Q: What stands out at the chosen site on this target, ribonuclease III from a Bacillota bacterium, an enzyme that cuts double-stranded RNA?

A: A tryptophan in a short Gly-Trp-Pro loop, bordered by helices. Tryptophan is the largest side chain there is, flat and mostly greasy, and around it lie alanines, leucines and an isoleucine, with a few charged residues among them. The binder is a nanobody, which meets its target mainly through three loops, CDR1, CDR2 and CDR3.

Q: Here are the two chains, each numbered sequentially from its first residue.
Target: MRLKGGQFKLSCKEAVELLEALGWPVQNEALYQEALTHSSYAYEQESLGSNERLEFLGDAVLELVISEYFFKAFLHDSEGKLSLMRHNVVNEKSLAQIAREINLGTYLKLGKGEMQSGGAEKSSVLADALEALIGALFLDLGYQAASSLIIALFKPILAAVERGDIPLLDYKTMLQETCQSRIGKNPVYRITAEFGPPHDKTFQAVVKLDNKVIGTGMGKSKKDAEQSAAQAAWESLEF
Starting binder: DVQLQASGGGSVQAGGSLRLSCVASQNISNIITLGWYRQVPGSQRERVALIMSDYIYYAGSVEGRFTISRDNAKNSIYLQMNNLKPEDSAVYYCRAFSGKEYWGQGTQVTVSS

Predicted starting complex, target first:
């Protein structure tokens, strides 16, 4: 139940409370109110303001900020390595984690049905709202200020990726998606060799596309070898 | 949990300077927002200066006179307060935000006319 007018709200906190907690120098509060308004709420209120367009913008802003950060920080790493590091930051799991760290769900305006199904805790809802918030920040303060604030917000994840502590995304999955979307074909893996004693084996794998080997890898399990082969292929592919 | 210890307050005449220090119990390099607030009895706390990565915010009333800085190696933040005015008299609190708010115990600054 929601109380309006001069009464205290029981279902969510106001956008301004989040901005004050973060310490963000807000100029246009309405942008952030819109960023925290889920489409289910806008639909139930028959209003036109929901966060989808801000999410669209925020996705691009976040991609650019993180790309620029890694570009400057890792001068000697290949484009493939930079792309992988960025992907480990700019993904639903990481965005939802950051959103939970700042309790973003308590500030979301959700429709009754979405709220009852646990929408304030869903990774997709949280990630989309965080991107919308980033879009609002960019529109409100411009790129330089937004970039600095986004880096501050993402620092724990950025630090973990830089140390190698965050599990990287599955190279096999990334390679499959790229090959399927661009040329309509799937890579195929094969274990080509095993080395070492039974309790400490090393495996060799290849990955093929159109019956051509496009990557070779080694690992302590067949799965690890295949991931290594996928990584080699990913880093060498040009589309 | 982050514990914060603020120090460096005291009494000074108008036009004088003070430097506040705040030492954190944990590594501050990954904290989202660090900074200083102040409170006059009977009023709400107000933002004075904040650091968010490379972004620094100053309240309009202190801009140009106060400088916030940090030293990650010492887990410390500082507030250099120059050209102090009687209206700067308050209890100054350091604050860290990283999902939760963490506050220091405050340090009194008193500026005489």
């Amino acid at each position: 139940m929601r109380l309006k007018g001069g009464q205290f709200k029981l279902s969510c906190k106001e956008a301004v409370e989040l901005l004050e907690a973060l310490g963000w120098p807000v100029q246009n509060e309405a942008l952030y109110q819109e960023a925290l308004t889920h489409s289910s709420y806008a639909y139930e209120q028959e209003s036109l303001g929901s966060n989808e367009r801000l999410e669209f913008l925020g996705d691009a802003v976040l991609e650019l900020v993180i790309s620029e950060y890694f570009f400057k920080a890792f001068l000697h790493d290949s484009e493939g390595k930079l792309s992988l590091m960025r992907h480990n930051v700019v993904n639903e799991k990481s965005l939802a984690q950051i959103a939970r760290e700042i309790n973003l769900g308590t500030y979301l305006k959700l429709g009754k049905g979405e709220m009852q199904s646990g929408g304030a805790e869903k990774s997709s809802v949280l990630a989309d709202a965080l991107e919308a918030l980033i879009g609002a920040l960019f529109l409100d303060l411009g790129y330089q200020a937004a970039s600095s604030l986004i880096i501050a917000l993402f620092k724990p994840i950025l630090a973990a990726v830089e140390r190698g502590d965050i599990p990287l995304l599955d190279y096999k999955t990334m390679l499959q998606e790229t090959c399927q979307s661009r040329i309509g074909k799937n890579p195929v893996y094969r274990i080509t060799a095993e080395f070492g004693p039974p309790h400490d084996k090393t495996f060799q794998a290849v990955v093929k596309l159109d019956n051509k080997v496009i990557g070779t890898g080694m690992g302590k399990s067949k799965k690890d070898a295949e991931q290594s082969a996928a990584q080699a292929a990913w880093e060498s592919l040009e589309f | 949990d982050v514990q914060l210890q603020a120090s460096g307050g005291g009494s000074v005449q108008a036009g004088g300077s003070l430097r506040l220090s705040c030492v954190a119990s944990q590594n501050i390099s990954n904290i989202i927002t660090l900074g200083w607030y102040r409170q006059v009895p009977g009023s709400q706390r107000e933002r004075v200066a904040l650091i968010m990565s490379d972004y620094i915010y100053y309240a309009g009333s202190v801009e140009g006179r106060f400088t916030i800085s940090r030293d990650n190696a010492k887990n410390s933040i500082y507030l250099q307060m120059n050209n102090l005015k009687p209206e700067d008299s308050a209890v100054y609190y350091c604050r860290a935000f990283s999902g939760k708010e963490y506050w220091g115990q405050g340090t009194q600054v008193t500026v005489s006319s």
Are the outcomes we discuss measured?

A: No. The structures and the outcomes alike are computed, and no assay stands behind them.

Q: How does the starting binder sit in its model?

A: The tryptophan is the target's Trp24, between Gly23 and Pro25. In CDR2, the binder's Leu50 and Met52 touch Gly23, Met52 also meets the target's Leu149, and Tyr55 covers Pro25, Ala145 and Leu149. In CDR1, Ile32 rests on the target's Leu153, and the side chain of Thr33 hydrogen-bonds to the backbone of Leu22. In CDR3, Arg95 bonds to the backbone of Ala21, while Phe97 covers Ala21 and Leu22. This is the current lead at the outset.

Q: The first trial is p.Asp54Lys, in CDR2. Asp54 lies at the edge, just grazing the target's Ser148. What is expected?

A: The substitution is expected to hurt binding badly, so the current lead stays. With Lys54 the model finds no placement of the binder it can trust. So slight a contact does not explain so large a loss; losing the negative charge may be part of it.

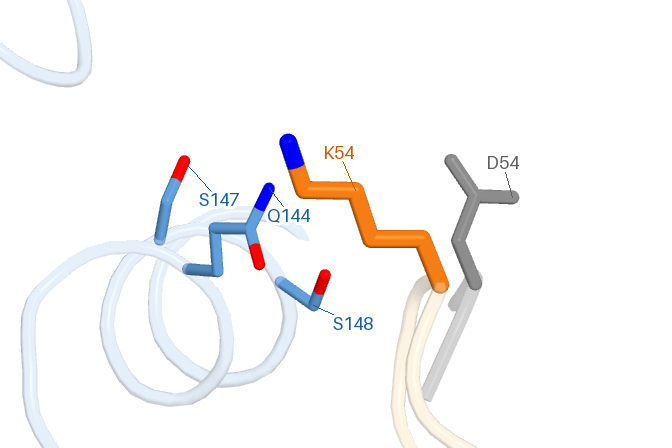
p.Asp54Lys laid onto the earlier design's pose, near the target's Gln144, Ser147 and Ser148, with the old side chain gray, the new one orange and the target's residues blue. Here and below, any dashes link polar atoms that lie close in one sampled model; the text goes by what most predictions agree on, which may be fewer bonds.

Q: Next, p.Ile32Val/p.Leu50His. Ile32 is in CDR1 against the target's Leu153, and Leu50 is in CDR2 against Gly23. Does the pair help?

A: It is expected to hurt, and by a large margin; the lead is unchanged. Neither new side chain has a dependable position in the model. Valine is slightly smaller than isoleucine, and histidine is more polar than leucine, so both may fill a greasy contact less well. The trial cannot say which matters more.

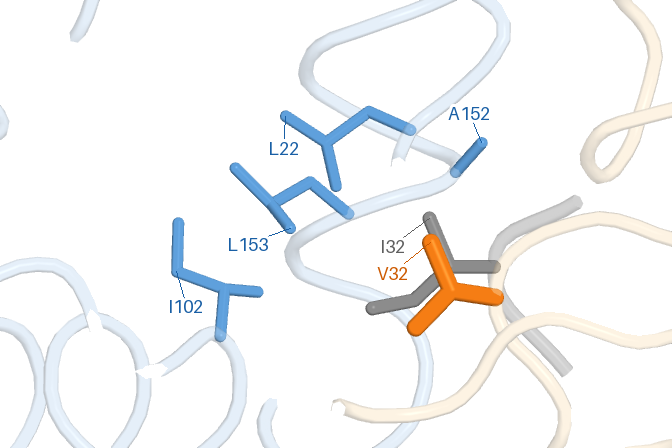
p.Ile32Val, with the target's Leu22, Ile102, Ala152 and Leu153.

Q: Then p.Tyr57Gly, late in CDR2, where the tyrosine only skims the target's Pro25. What does removing the whole side chain do?

A: A large loss is expected here too, and the lead does not move. The binder's pose becomes unreliable. Since Tyr57 has so little contact to lose, the cause may lie in the loop itself: glycine makes a backbone more flexible.

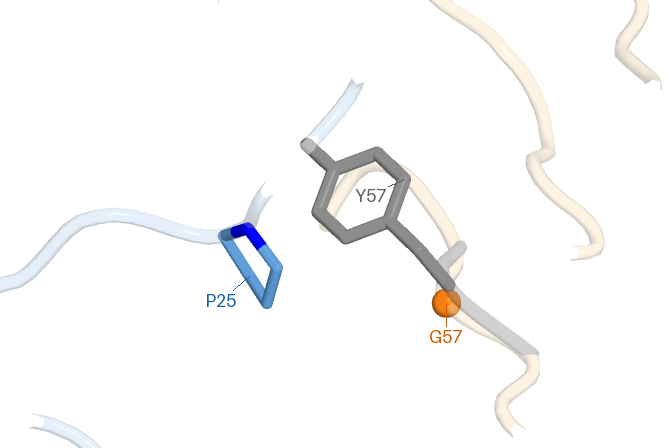
p.Tyr57Gly laid onto the earlier design's pose, beside the target's Pro25.

Q: In CDR3, the trial is p.Phe97Asp/p.Ser98Glu. Phe97 covers the target's Ala21 and Leu22, while Ser98 has no lasting contact. How do two acids fare?

A: Badly: the pair is expected to hurt binding a great deal, and the lead is kept. The model loses its grip on how the binder docks. A plausible reason is that Asp97 puts a short, charged group where an aromatic ring had met greasy side chains. Glu98 came along with it, so the blame cannot be divided.

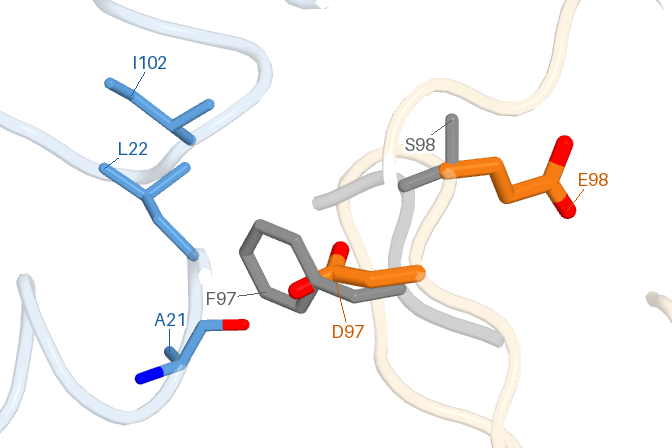
p.Phe97Asp/p.Ser98Glu laid onto the earlier design's pose, near the target's Ala21, Leu22 and Ile102.

Q: Now p.Met52Val, in the middle of CDR2. Met52 touches the target's Gly23 and Leu149. What does a shorter, branched side chain do?

A: It is expected to help, and by a wide margin, so this design becomes the current lead. Val52 keeps Leu149 and trades Gly23 for Trp24. The neighbours shift as well: Leu50 and Tyr55 now reach Trp24, and Ser53 moves from Ala152 to Ser148, while Tyr55 gives up Pro25 and Leu149. Perhaps the smaller side chain lets the loop settle against the tryptophan.

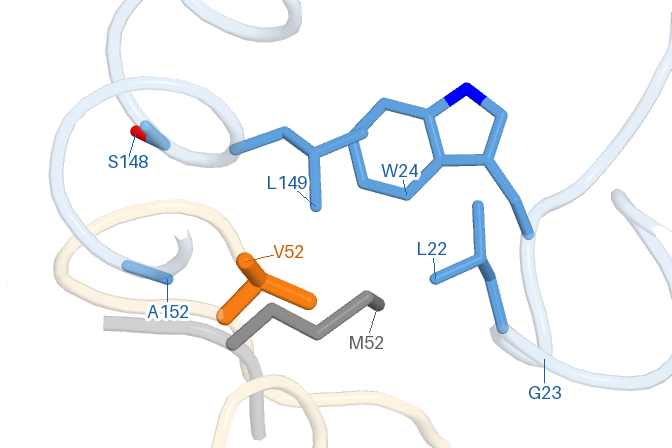
p.Met52Val, with the target's Leu22, Gly23, Trp24, Ser148, Leu149 and Ala152.

Q: At the same position, p.Val52Asn is tried on the current lead. Asparagine is close to valine in size but polar. Does that matter?

A: It appears to. The substitution is expected to hurt badly, and Val52 stays. Asn52 still touches the target's Trp24 but loses Leu149, and Leu50 lets go of Trp24; Ser53 picks up Ile151. A polar amide probably suits this greasy spot poorly.

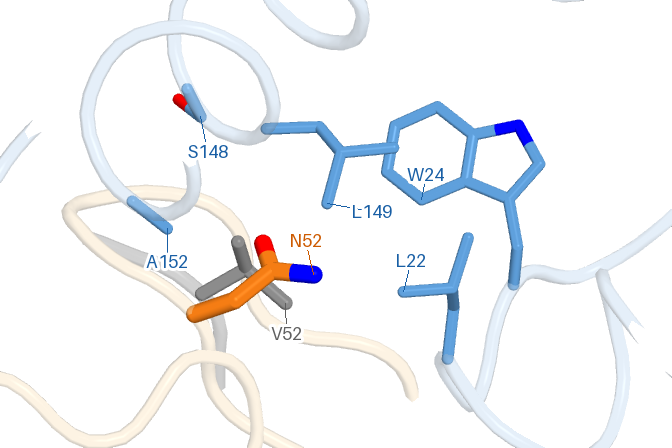
p.Val52Asn, with the target's Leu22, Trp24, Ser148, Leu149 and Ala152.

Q: Also in CDR2, p.Ser53Phe/p.Tyr55Asp. Ser53 sits on the target's Ser148. Tyr55 lies against Trp24 and Ala145, and its backbone bonds to Ser148. What follows?

A: Binding is expected to suffer heavily, and the lead holds its place. The model offers no believable pose for the variant. Asp55 replaces an aromatic ring beside Trp24 with a small charged group, which is a likely weakness. The bulky Phe53 could also contribute, and the two were not tested apart.

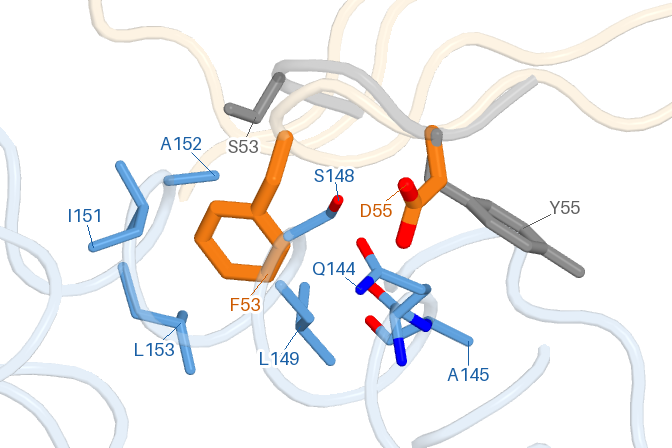
p.Ser53Phe/p.Tyr55Asp laid onto the earlier design's pose, with the target's Trp24-side helix residues Gln144, Ala145, Ser148, Leu149, Ile151, Ala152 and Leu153.

Q: The next trial is p.Val52Leu/p.Tyr57Glu. Val52 touches the target's Trp24 and Leu149, and Tyr57 now rests on Pro25. Is one more carbon at 52 tolerated alongside an acid at 57?

A: Not in this combination, which is expected to hurt severely; the lead remains. Neither residue ends up with a credible contact. Glu57 sets a charge where a ring had met a proline, and that may be the trouble, but Leu52 is not cleared, because it was never tried alone.

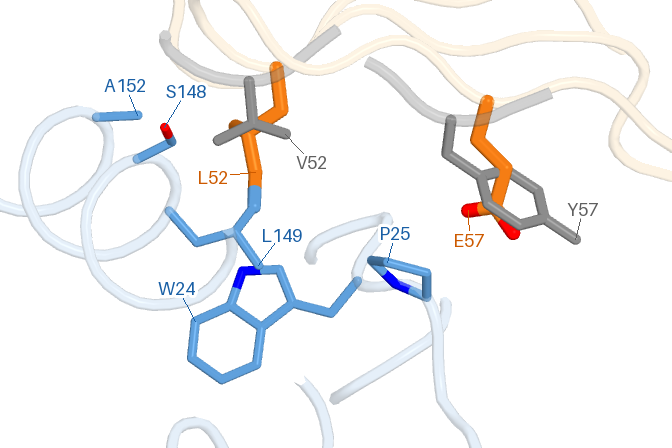
p.Val52Leu/p.Tyr57Glu, with the target's Trp24, Pro25, Ser148, Leu149 and Ala152.

Q: What about p.Ile32Tyr/p.Asp54Leu? Ile32 is on the target's Leu153, and Asp54 grazes Ser148.

A: Another heavy loss is expected, and nothing is carried forward. The predicted docking falls apart. Tyrosine is much larger than isoleucine and may not fit at 32, while Leu54 removes a negative charge. The pair leaves their shares unresolved.

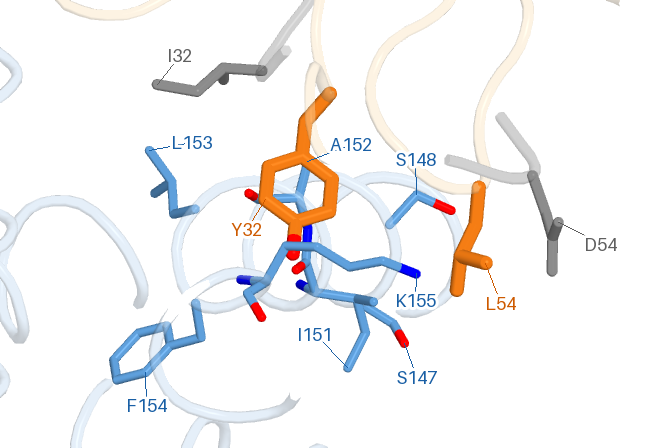
p.Ile32Tyr/p.Asp54Leu laid onto the earlier design's pose, near the target's Ser147, Ser148, Ile151, Ala152, Leu153, Phe154 and Lys155.

Q: Position 32 again, this time alone: p.Ile32Arg. Can a long, positive side chain replace isoleucine against Leu153?

A: It is expected to hurt binding badly, and Ile32 is retained. The variant has no reliable pose. Here the substitution stands by itself, so the loss belongs to it: most likely, a charged group is a poor partner for a greasy leucine.

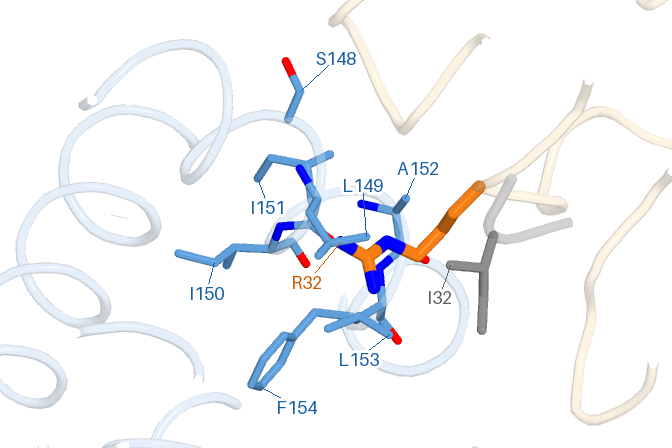
p.Ile32Arg laid onto the earlier design's pose, near the target's Ser148 to Phe154.

Q: Back in CDR3, p.Phe97Tyr/p.Gly99Phe. Phe97 covers the target's Ala21 and Leu22. Gly99 has no side chain, but its backbone bonds to the target's Asn103. What changes?

A: The pair is expected to help, plainly though not dramatically, and it becomes the current lead. Tyr97 keeps both of its contacts. Phe99 gives up the backbone bond to Asn103 and instead covers the target's Glu101 and Ile102. Elsewhere, Ile32 gains Ala152 and Val52 gains Ser148, while Thr33 loses its packing on Leu22 and Tyr55 its backbone bond to Ser148. The new greasy surface at 99 may be what pays, but the two were not separated.

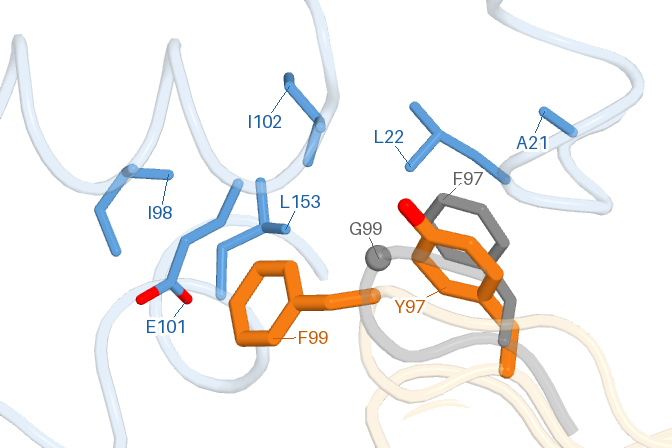
p.Phe97Tyr/p.Gly99Phe, with the target's Ala21, Leu22, Ile98, Glu101, Ile102 and Leu153.

Q: Now p.Tyr57Ser/p.Ser98Asn. Tyr57 rests on the target's Pro25, and Ser98 points at nothing in particular. What is predicted?

A: The combination is expected to help, again by a clear step, and it is the new current lead. Ser57 merely brushes Pro25, and Asn98 still has no steady partner. Leu50 gains Pro25. The framework residue Arg47 now lies against Gly23, but its side chain loses hydrogen bonds to the backbone of Gly23 and Trp24; Val52 loses Leu149. These mixed changes do not really explain the gain. A smaller residue at 57 may leave Leu50 room to reach the proline.

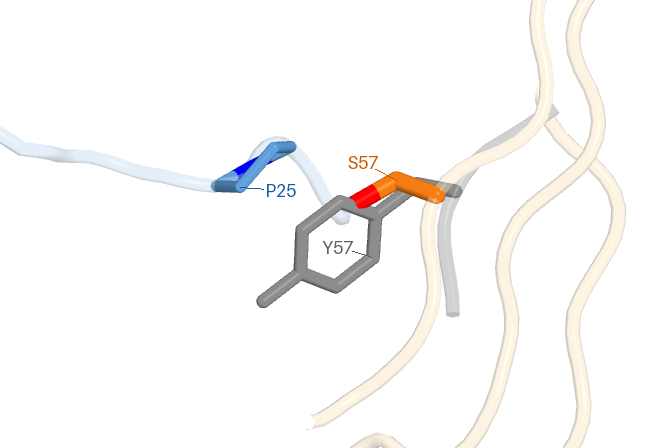
p.Tyr57Ser, beside the target's Pro25.

Q: The following trial is p.Leu50Lys/p.Tyr97Ala. Leu50 covers the target's Trp24 and Pro25, and Tyr97 covers Ala21 and Leu22. How does the lead take it?

A: Poorly. The pair is expected to hurt a great deal, and the lead stands. The model cannot place the binder with any assurance. Lys50 brings a charge to a greasy contact, and Ala97 strips away an aromatic ring; either could be costly, and nothing here tells them apart.

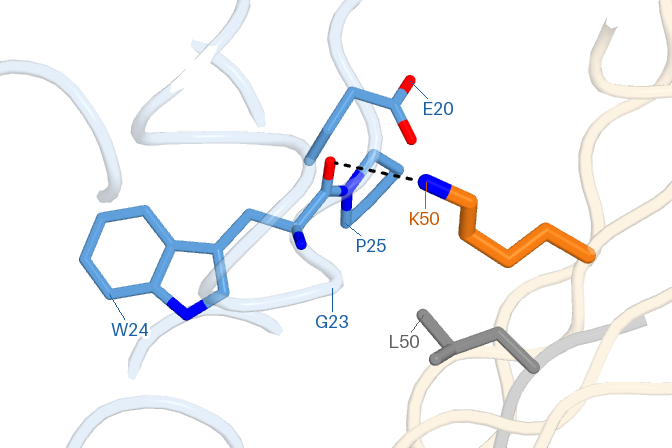
p.Leu50Lys, with the target's Glu20, Gly23, Trp24 and Pro25.

Q: Then p.Asn30Ile/p.Arg95Lys. Asn30 grazes the target's Lys155 from CDR1, and the side chain of Arg95 bonds to the backbone of Ala21. Does either count?

A: Together they are expected to make next to no difference, so the lead is not replaced. Ile30 has no steady contact. Lys95 bonds to the backbone of Glu20 as well as Ala21, perhaps because it keeps the positive charge. Other contacts trade evenly: Thr33 regains Leu22, Val52 swaps Trp24 for Leu149, the binder's own Glu101 meets Ala21, and Leu50 drops Pro25.

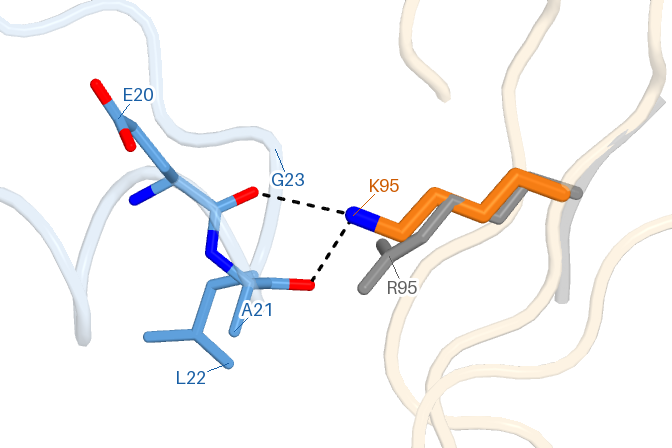
p.Arg95Lys, with the target's Glu20, Ala21, Leu22 and Gly23.

Q: In CDR1, p.Ile32Phe/p.Thr33Met. Ile32 touches the target's Ala152 and Leu153, and the side chain of Thr33 bonds to the backbone of Leu22. What then?

A: Binding is expected to be hurt badly, and both original residues stay. No trustworthy pose survives. Methionine lacks the hydroxyl of threonine, so the bond to Leu22 is probably lost, though the larger Phe32 may share the blame.

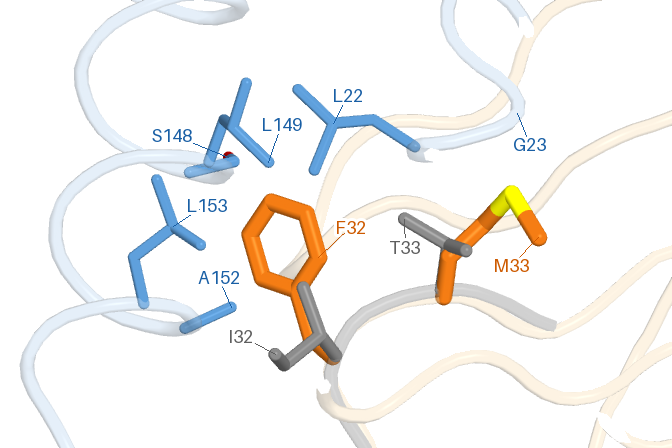
p.Ile32Phe/p.Thr33Met laid onto the earlier design's pose, near the target's Leu22, Gly23, Ser148, Leu149, Ala152 and Leu153.

Q: And p.Ile32Phe/p.Phe99Tyr? Phe99 lies on the target's Glu101 and Ile102.

A: This too is expected to hurt heavily, leaving the lead as it was. The binder's placement is again uncertain. Phe32 may simply be too large, but Tyr99 adds a polar hydroxyl, and its own effect is unknown.

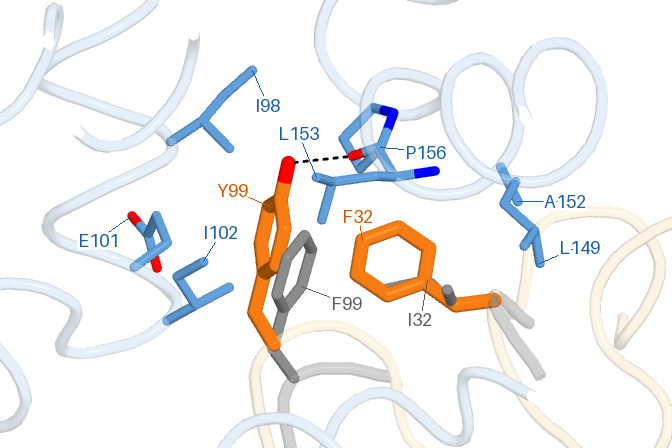
p.Ile32Phe/p.Phe99Tyr, with the target's Ile98, Glu101, Ile102, Leu149, Ala152, Leu153 and Pro156.

Q: That was the last trial. Which design comes out best?

A: The one carrying p.Met52Val/p.Tyr57Ser/p.Phe97Tyr/p.Ser98Asn/p.Gly99Phe, expected to bind far better than the start.
Final binder: DVQLQASGGGSVQAGGSLRLSCVASQNISNIITLGWYRQVPGSQRERVALIVSDYISYAGSVEGRFTISRDNAKNSIYLQMNNLKPEDSAVYYCRAYNFKEYWGQGTQVTVSS

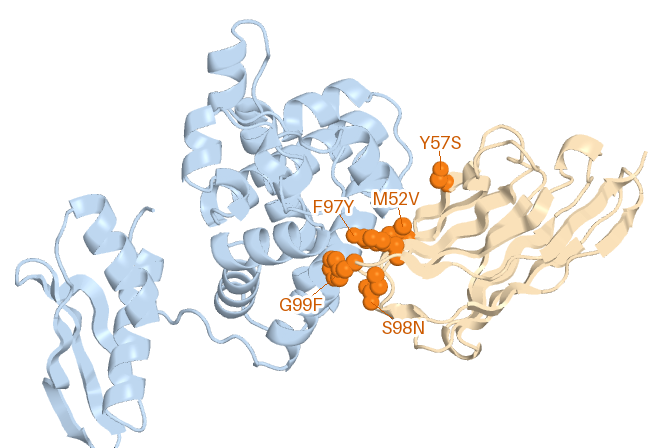
The whole final complex, target pale blue and binder pale orange, with the side chains that differ from the start as orange spheres.

Q: What does this target want from a binder?

A: The predictions favor a greasy centre with well-placed polar anchors. In CDR2, position 52 wants a compact, branched, nonpolar residue: valine beats methionine, and asparagine fails. Leucine at 50 and tyrosine at 55 complete the cover over Trp24; their replacements, all polar or charged, failed, though only in pairs.

In CDR1, keep isoleucine at 32, against Ala152 and Leu153. Arginine fails there alone, and valine, tyrosine and phenylalanine fail in company. Keep threonine at 33 for its bond to Leu22, with the caution that it was tested only once, in a pair.

In CDR3, position 95 wants a positive side chain that reaches the backbone of Ala21; arginine and lysine both seem to serve. Position 97 favors an aromatic ring over Ala21 and Leu22, and phenylalanine at 99 adds cover on Glu101 and Ile102, though its benefit was never isolated.

Q: And what should a designer avoid?

A: Charges in the greasy centre, above all. At the edge, avoid lysine at 54 and glycine at 57, where serine was accepted alongside Asn98. Those edge results are a reminder that a residue with little contact can still matter to the prediction, for reasons the contacts do not show.